The binder covers a surface made mostly of loops on a bacterial enzyme, 2-C-methyl-D-erythritol 2,4-cyclodiphosphate synthase. There, small residues and the rings of prolines and histidines lie among charged side chains. The structures and effects on binding described here come from prediction, so they are presumably sensible estimates, but none has been measured.

Target sequence: MRLRIGQGFDVHALVPGRELILGGVHIASPRGLLGHSDADVLLHAITDAILGAASLGDIGAMYPDTDAAYANADSRVLLHEAALRAREVGWRIENIDATVIAEHPRIAPHVAAMCQTIAASCEISASAVSVKGKTSEKLGFTGRGEGIAALAVVLLIADD

Starting binder, a 76-residue miniprotein: DDDDDDDDEAIIRAAARRALRQVADDYPDDDPDVTDFEIVSIESTEDDDFTDYKVVVRFDNDGKPDSMIFRHRVRR

The binder meets the target with its first helix, the loop that follows, and its second and third strands. Each variant is made from the best design so far and compared with it.

The first variant combines two loop mutations, Y27W and T35S. The binder's Tyr27 hydrogen-bonds to the target's Ser29 and rests against Ser29, Pro30, His104 and Pro105, while Thr35 has no lasting contact. Predicted affinity is about the same, so the starting design stays. Trp27 lies against the target's Leu14, Pro30, Arg31 and His104, perhaps making up for the lost hydrogen bond with a broader ring.

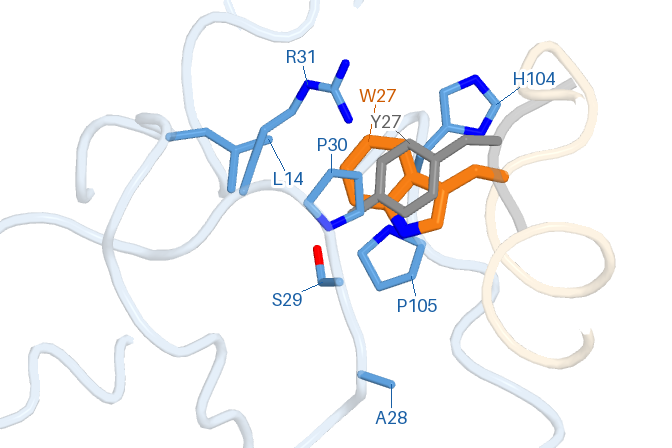
Y27W, with the old side chain in gray, the new one in orange, and target residues including Pro30, Arg31 and His104 in blue. These views use one predicted model apiece and draw its polar contacts as dashes; the text goes by what most predictions agree on, which may be fewer bonds.

Next come D30F in the loop and S67T and M68I in the third strand. Asp30 and Ser67 only graze the target's Pro30, while Met68 sits against its Ala28 and Ser29. The prediction is essentially level, and nothing is kept. Ile68 covers Ser29 and Pro30, and Phe30 finds no steady partner. The binder's Asp26 gains a hydrogen bond to the backbone of target Arg106, but Tyr27 loses Ser29 and Pro105, so gains and losses may cancel.

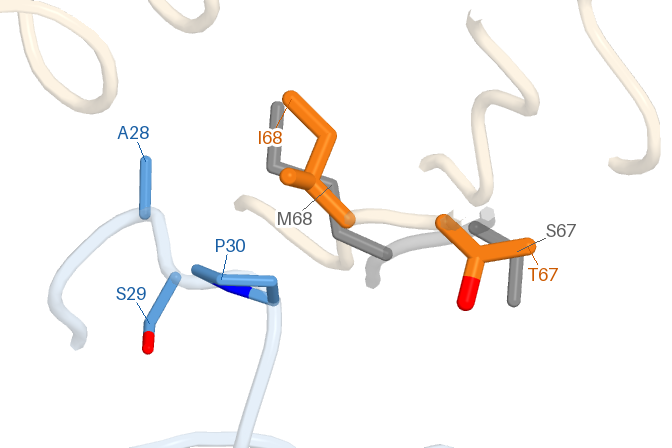
M68I and S67T beside the target's Ala28, Ser29 and Pro30.

Y27I replaces the same tyrosine, and R71N replaces a third-strand arginine that forms a salt bridge with the target's Glu19 and leans on His26. Predicted affinity hardly moves, and the starting design remains. Ile27 touches only the target's His104 and Pro105, and Asn71 only His26. New contacts elsewhere, from Gln22 to target Ala28 and from Met68 to target Pro30, may compensate.

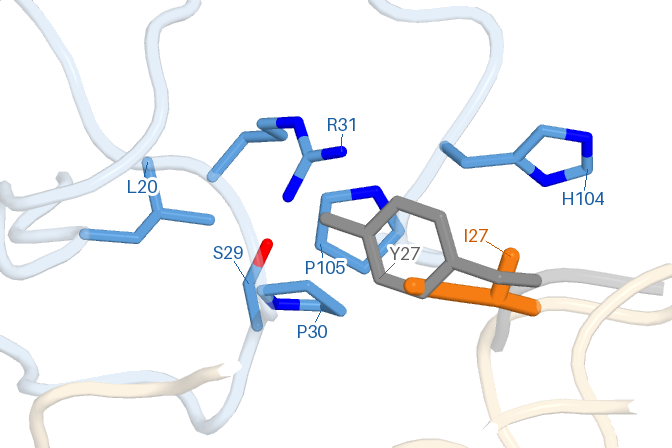
Y27I among the target's Ser29, Pro30, His104 and Pro105.

A19I enlarges a helix residue that just reaches the target's Ala28, while R71K changes the partner of Glu19. This variant comes out behind in the prediction and is dropped. It has no reliable pose to inspect. Since the previous variant tolerated losing Arg71, crowding by Ile19 is a plausible cause, though the two mutations are not separated.

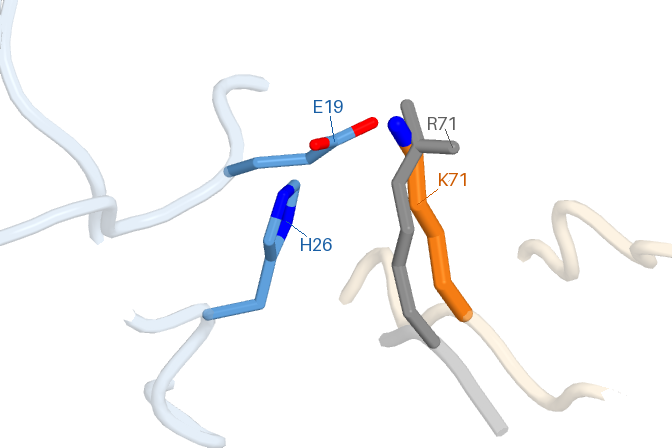
R71K with the target's Glu19 and His26.

Y27Q, P28F and D30S rework the loop, where Tyr27 spans the target's Pro30 and His104, Pro28 rests on His104, and Asp30 skims Pro30. The computed effect is neutral, and the design is left as it was. Gln27 retains only His104, Phe28 brushes His104 and Arg106, and Ser30 makes no steady contact. The thinner contacts do not explain why the prediction holds up.

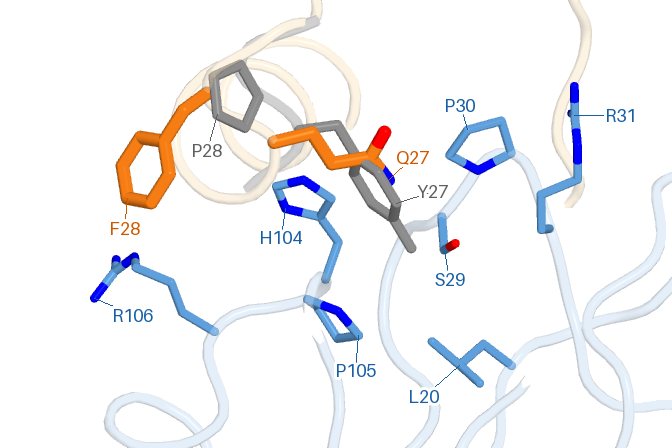
Y27Q and P28F near the target's Pro30, His104, Pro105 and Arg106.

N61M changes a second-strand residue with no steady target contact, and M68I again replaces the methionine lying on Ala28 and Ser29. Predicted affinity increases, and both mutations are carried forward. Met61 just reaches the target's Pro30 and Ile68 covers Ser29 and Pro30, although Tyr27 loses Ser29 and Pro105. Nonpolar side chains gathering around the proline ring may be what helps. M68I has already appeared in a neutral variant, which points tentatively to Met61.

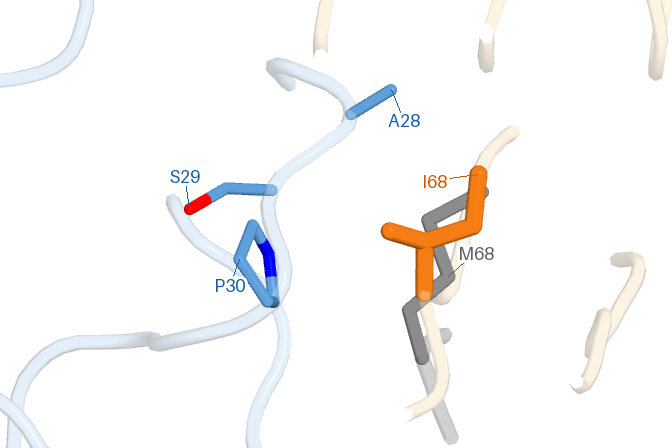
M68I against the target's Ala28, Ser29 and Pro30.

I68F alone now puts an aromatic ring in place of the isoleucine on the target's Ser29 and Pro30. The mutation is computed to be unfavorable, so Ile68 stays. Phe68 lies on Ala28 and Ser29 instead, suggesting that giving up Pro30 is costly in this setting.

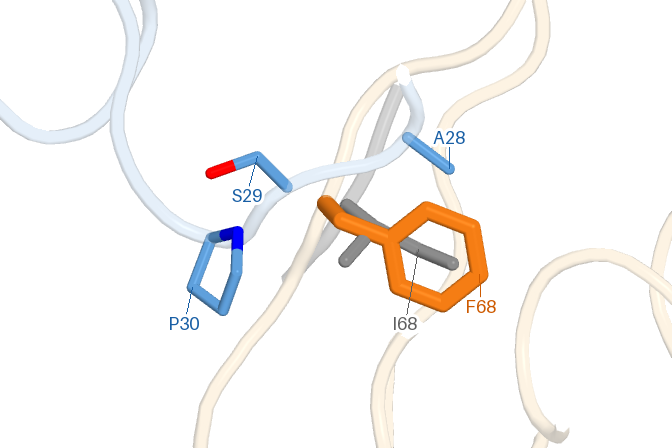
I68F by the target's Ala28, Ser29 and Pro30.

D26Q alters a helix residue that rests on the target's Pro105, hydrogen-bonds to His104 and the Arg106 backbone, and forms a salt bridge with Arg106. Predicted affinity is lower, and the aspartate is retained. Gln26 preserves the hydrogen bonds and packing but, being neutral, cannot form the salt bridge. The missing charge is the likely reason.

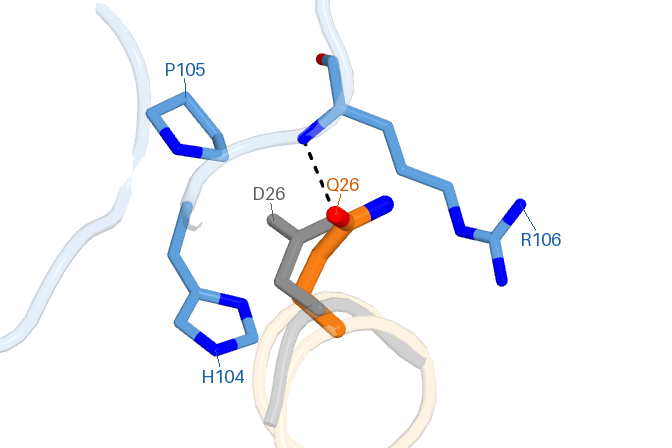
D26Q with the target's His104, Pro105 and Arg106.

The next variant carries D26S, Y27M and F70A. Besides Asp26, these replace Tyr27, now against the target's Pro30 and His104, and Phe70, a third-strand residue covering its Ala28. Predicted affinity decreases sharply, and the variant is discarded. No dependable pose emerges. Removing a charge and two aromatic rings together probably strips too much from the interface, but the blame cannot be divided.

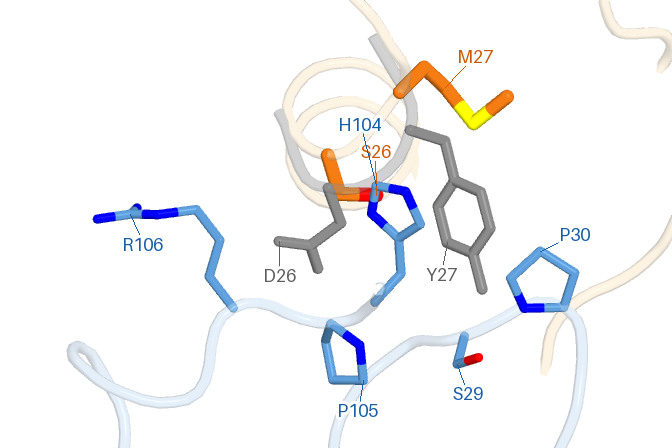
D26S and Y27M with the target's Pro30, His104, Pro105 and Arg106.

Y27W returns, this time with D30H. Tyr27 touches the target's Pro30 and His104, and Asp30 has no steady partner. The pair is predicted to stabilize the complex and joins the best design so far. Trp27 holds the same partners, and His30 settles against His104. The helix also engages the target's His110 through Gln22 and Asp26, and Asp26 forms a backbone-to-backbone hydrogen bond with Arg106. This wider coverage may explain the gain, which cannot be assigned to either mutation alone.

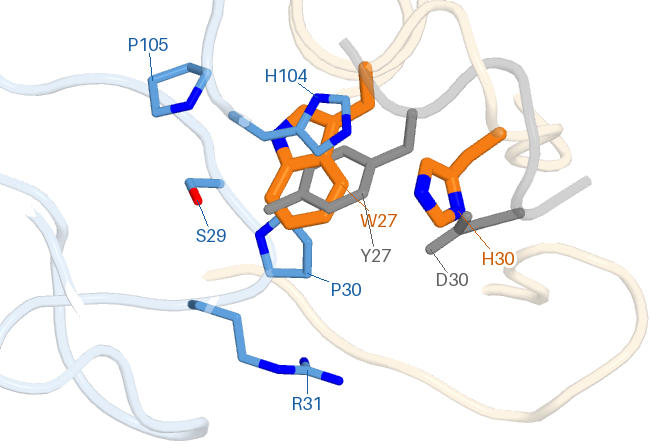
Y27W and D30H near the target's Pro30, Arg31, His104 and Pro105.

Q22P and D26M both fall in the helix. Gln22 leans on the target's His110, while Asp26 touches Pro105 and hydrogen-bonds to His104, Arg106 and His110. The variant comes out far behind in the prediction and is set aside. Pro22 has no steady contact, Met26 keeps only His104 and Pro105, and the binder's Val23, Pro28 and His30 lose contacts too. Proline may distort the helix, and methionine cannot stand in for a carboxylate.

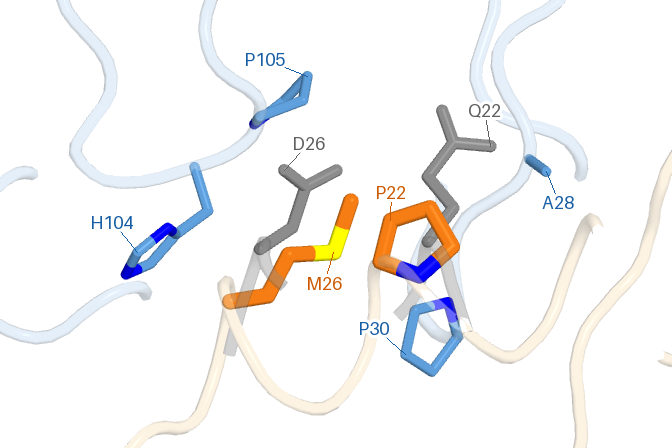
D26M and Q22P near the target's Ala28, Pro30, His104 and Pro105, with the old binder laid onto the new pose.

I68F is tried again on the current design, where Ile68 still rests on the target's Ser29 and Pro30. Predicted affinity is higher, and Phe68 is adopted. The ring now spans Ala28, Ser29 and Pro30 together. Trp27 adds the target's Arg31, and the binder's Asp29 takes over from His30 against His104, despite approaching the like-charged Glu103. Asp26 loses its hydrogen bond to His104. Trp27 and His30 apparently create a setting in which phenylalanine can reach Ala28 without giving up Pro30, so a rejected mutation can be worth retesting after its surroundings change.

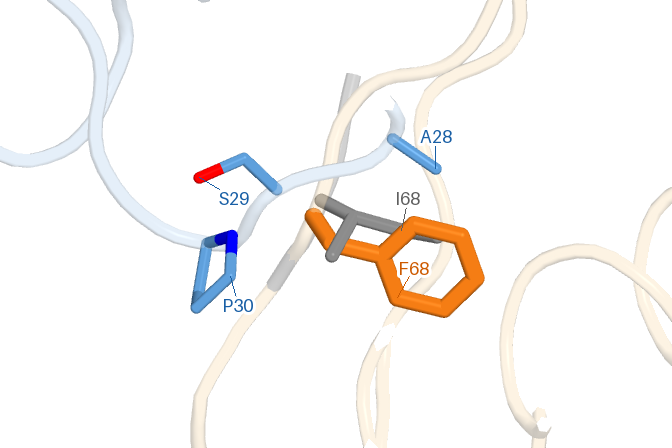
I68F alongside the target's Ala28, Ser29 and Pro30.

F59P and D66R change the second and third strands. Phe59 lightly touches the target's Pro30, and Asp66 forms a salt bridge with its Arg31. Together they are computed to be strongly unfavorable, and neither is kept. The model cannot place this binder with confidence. Proline may disrupt the strand's backbone hydrogen bonding, and Arg66 would face another positive charge; either could be enough.

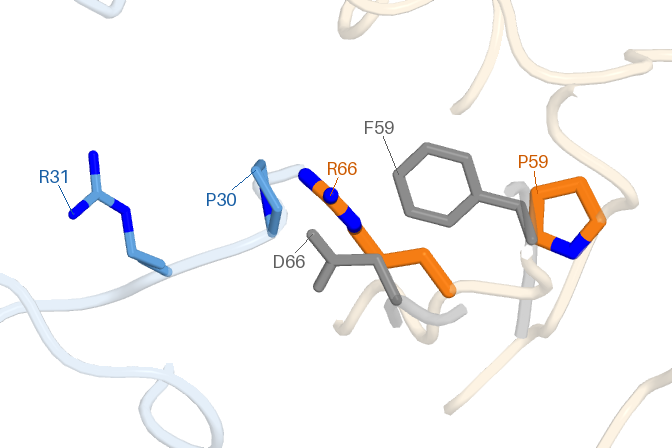
D66R and F59P with the target's Pro30 and Arg31.

D25R, P28M and K54F follow. In the helix Asp25 grazes the target's Arg106, in the loop Pro28 rests on it, and in the second strand Lys54 forms a salt bridge with Glu19. Predicted affinity is much lower, so the best design so far stands. Arg25 brings a positive charge near Arg106, Met28 loses its contact, and Phe54 touches Glu19 without pairing with its charge. Poorer charge matching at both sites probably contributes.

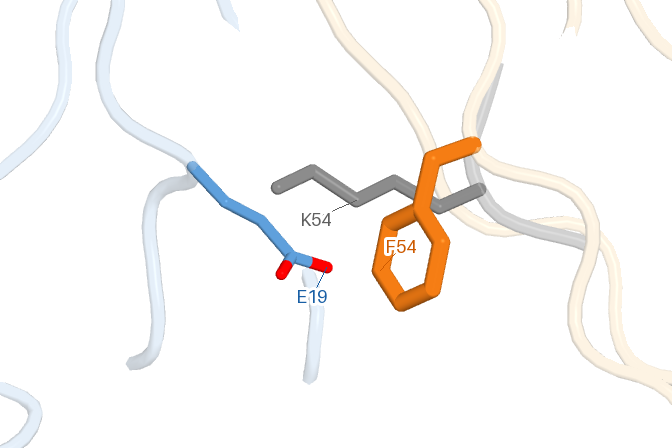
K54F next to the target's Glu19.

M61N restores the original asparagine in place of a methionine that only brushes the target's Pro30. This single mutation is predicted to destabilize the complex greatly, and Met61 stays. Asn61 has no steady contact, and the binder's Asp29 loses both His104 and a salt bridge with the target's Lys138. Met61 thus matters more than its light contact suggests, perhaps because it supports the binder's loop.

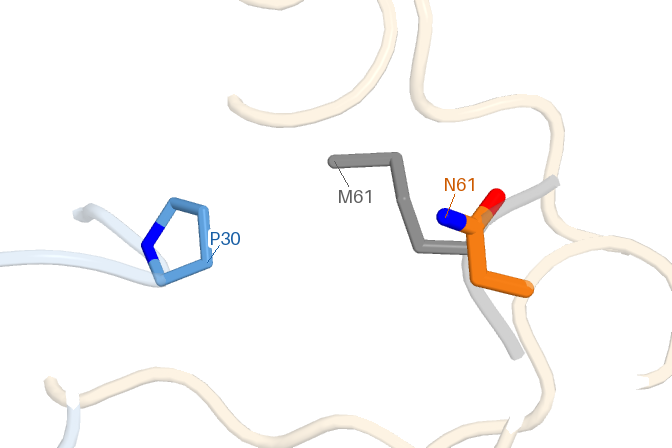
M61N near the target's Pro30.

R71W replaces the arginine that pairs with the target's Glu19 and leans on His26. Predicted affinity decreases, and Arg71 is retained. Trp71 touches and hydrogen-bonds to both residues, but the salt bridge is gone and the binder's Val23 slips off target Pro30. Because asparagine was tolerated here in an earlier combination, the ring's bulk may matter as much as the lost charge.

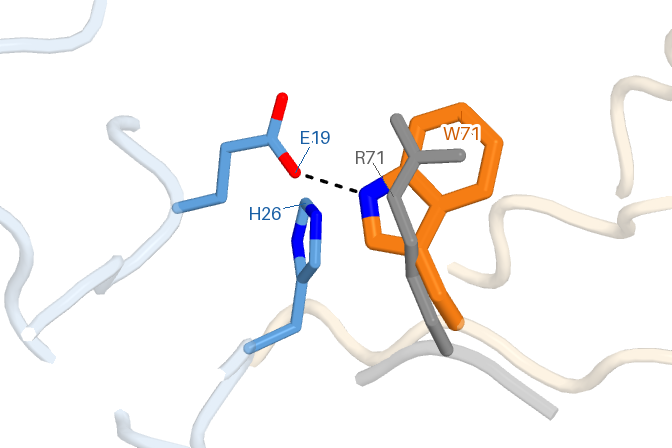
R71W with the target's Glu19 and His26.

P32V in the loop and R58A in the second strand change residues with no steady target contact, while S67T changes one that skims the target's Pro30. The variant comes out ahead in the prediction, and all three are kept. The new side chains add no contacts themselves, but Asp26 packs against the target's His110, Trp27 against Pro105 and Met61 against Pro30. The effect is probably indirect, perhaps helped by the preference of valine and threonine for an extended backbone.

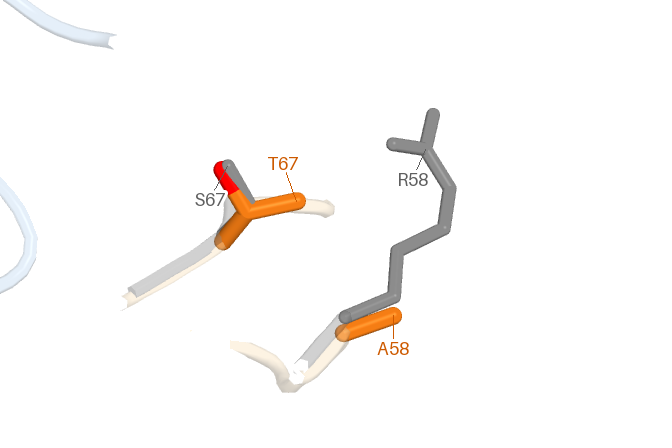
S67T and R58A, with no target residue close enough to be drawn.

That variant is the best overall. It carries Y27W, D30H, P32V, R58A, N61M, S67T and M68F, its interface is modelled with confidence, and its predicted affinity is far higher than that of the start.

Final binder: DDDDDDDDEAIIRAAARRALRQVADDWPDHDVDVTDFEIVSIESTEDDDFTDYKVVVAFDMDGKPDTFIFRHRVRR

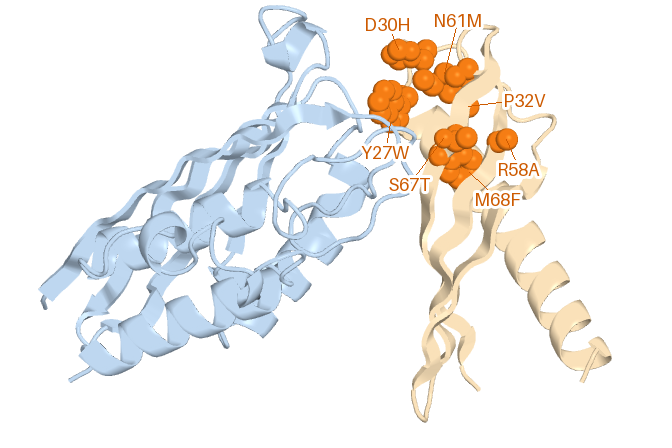
The final complex, with the target in pale blue, the binder in pale orange and the side chains that differ from the start as orange spheres.

The predictions favor a binder that surrounds the target's Ala28, Ser29 and Pro30 with nonpolar side chains, here Val23, Trp27, Phe59, Met61, Phe68 and Phe70. Methionine is clearly preferred to asparagine at position 61, while phenylalanine at 68 helps only in the setting where it also covers Pro30. Position 27 tolerated several side chains early on, and its tryptophan now links the target's Pro30 and Arg31 with His104 and Pro105. Beside this cluster, Ile69 lies along the target's Gly17, Arg18 and Glu19 and shares a backbone hydrogen bond with Ser29.

Around the edges, the predictions favor polar and complementary charged groups on the binder: aspartate at 26 near the target's Arg106 and His110, aspartate at 66 facing Arg31, and Lys54 and Arg71 facing Glu19. They disfavor a neutral residue at 26 and a bulky ring at 71. Prolines in the contacting helix or strand, and positive charges facing the target's arginines, also look best avoided, although these were tested only alongside other mutations.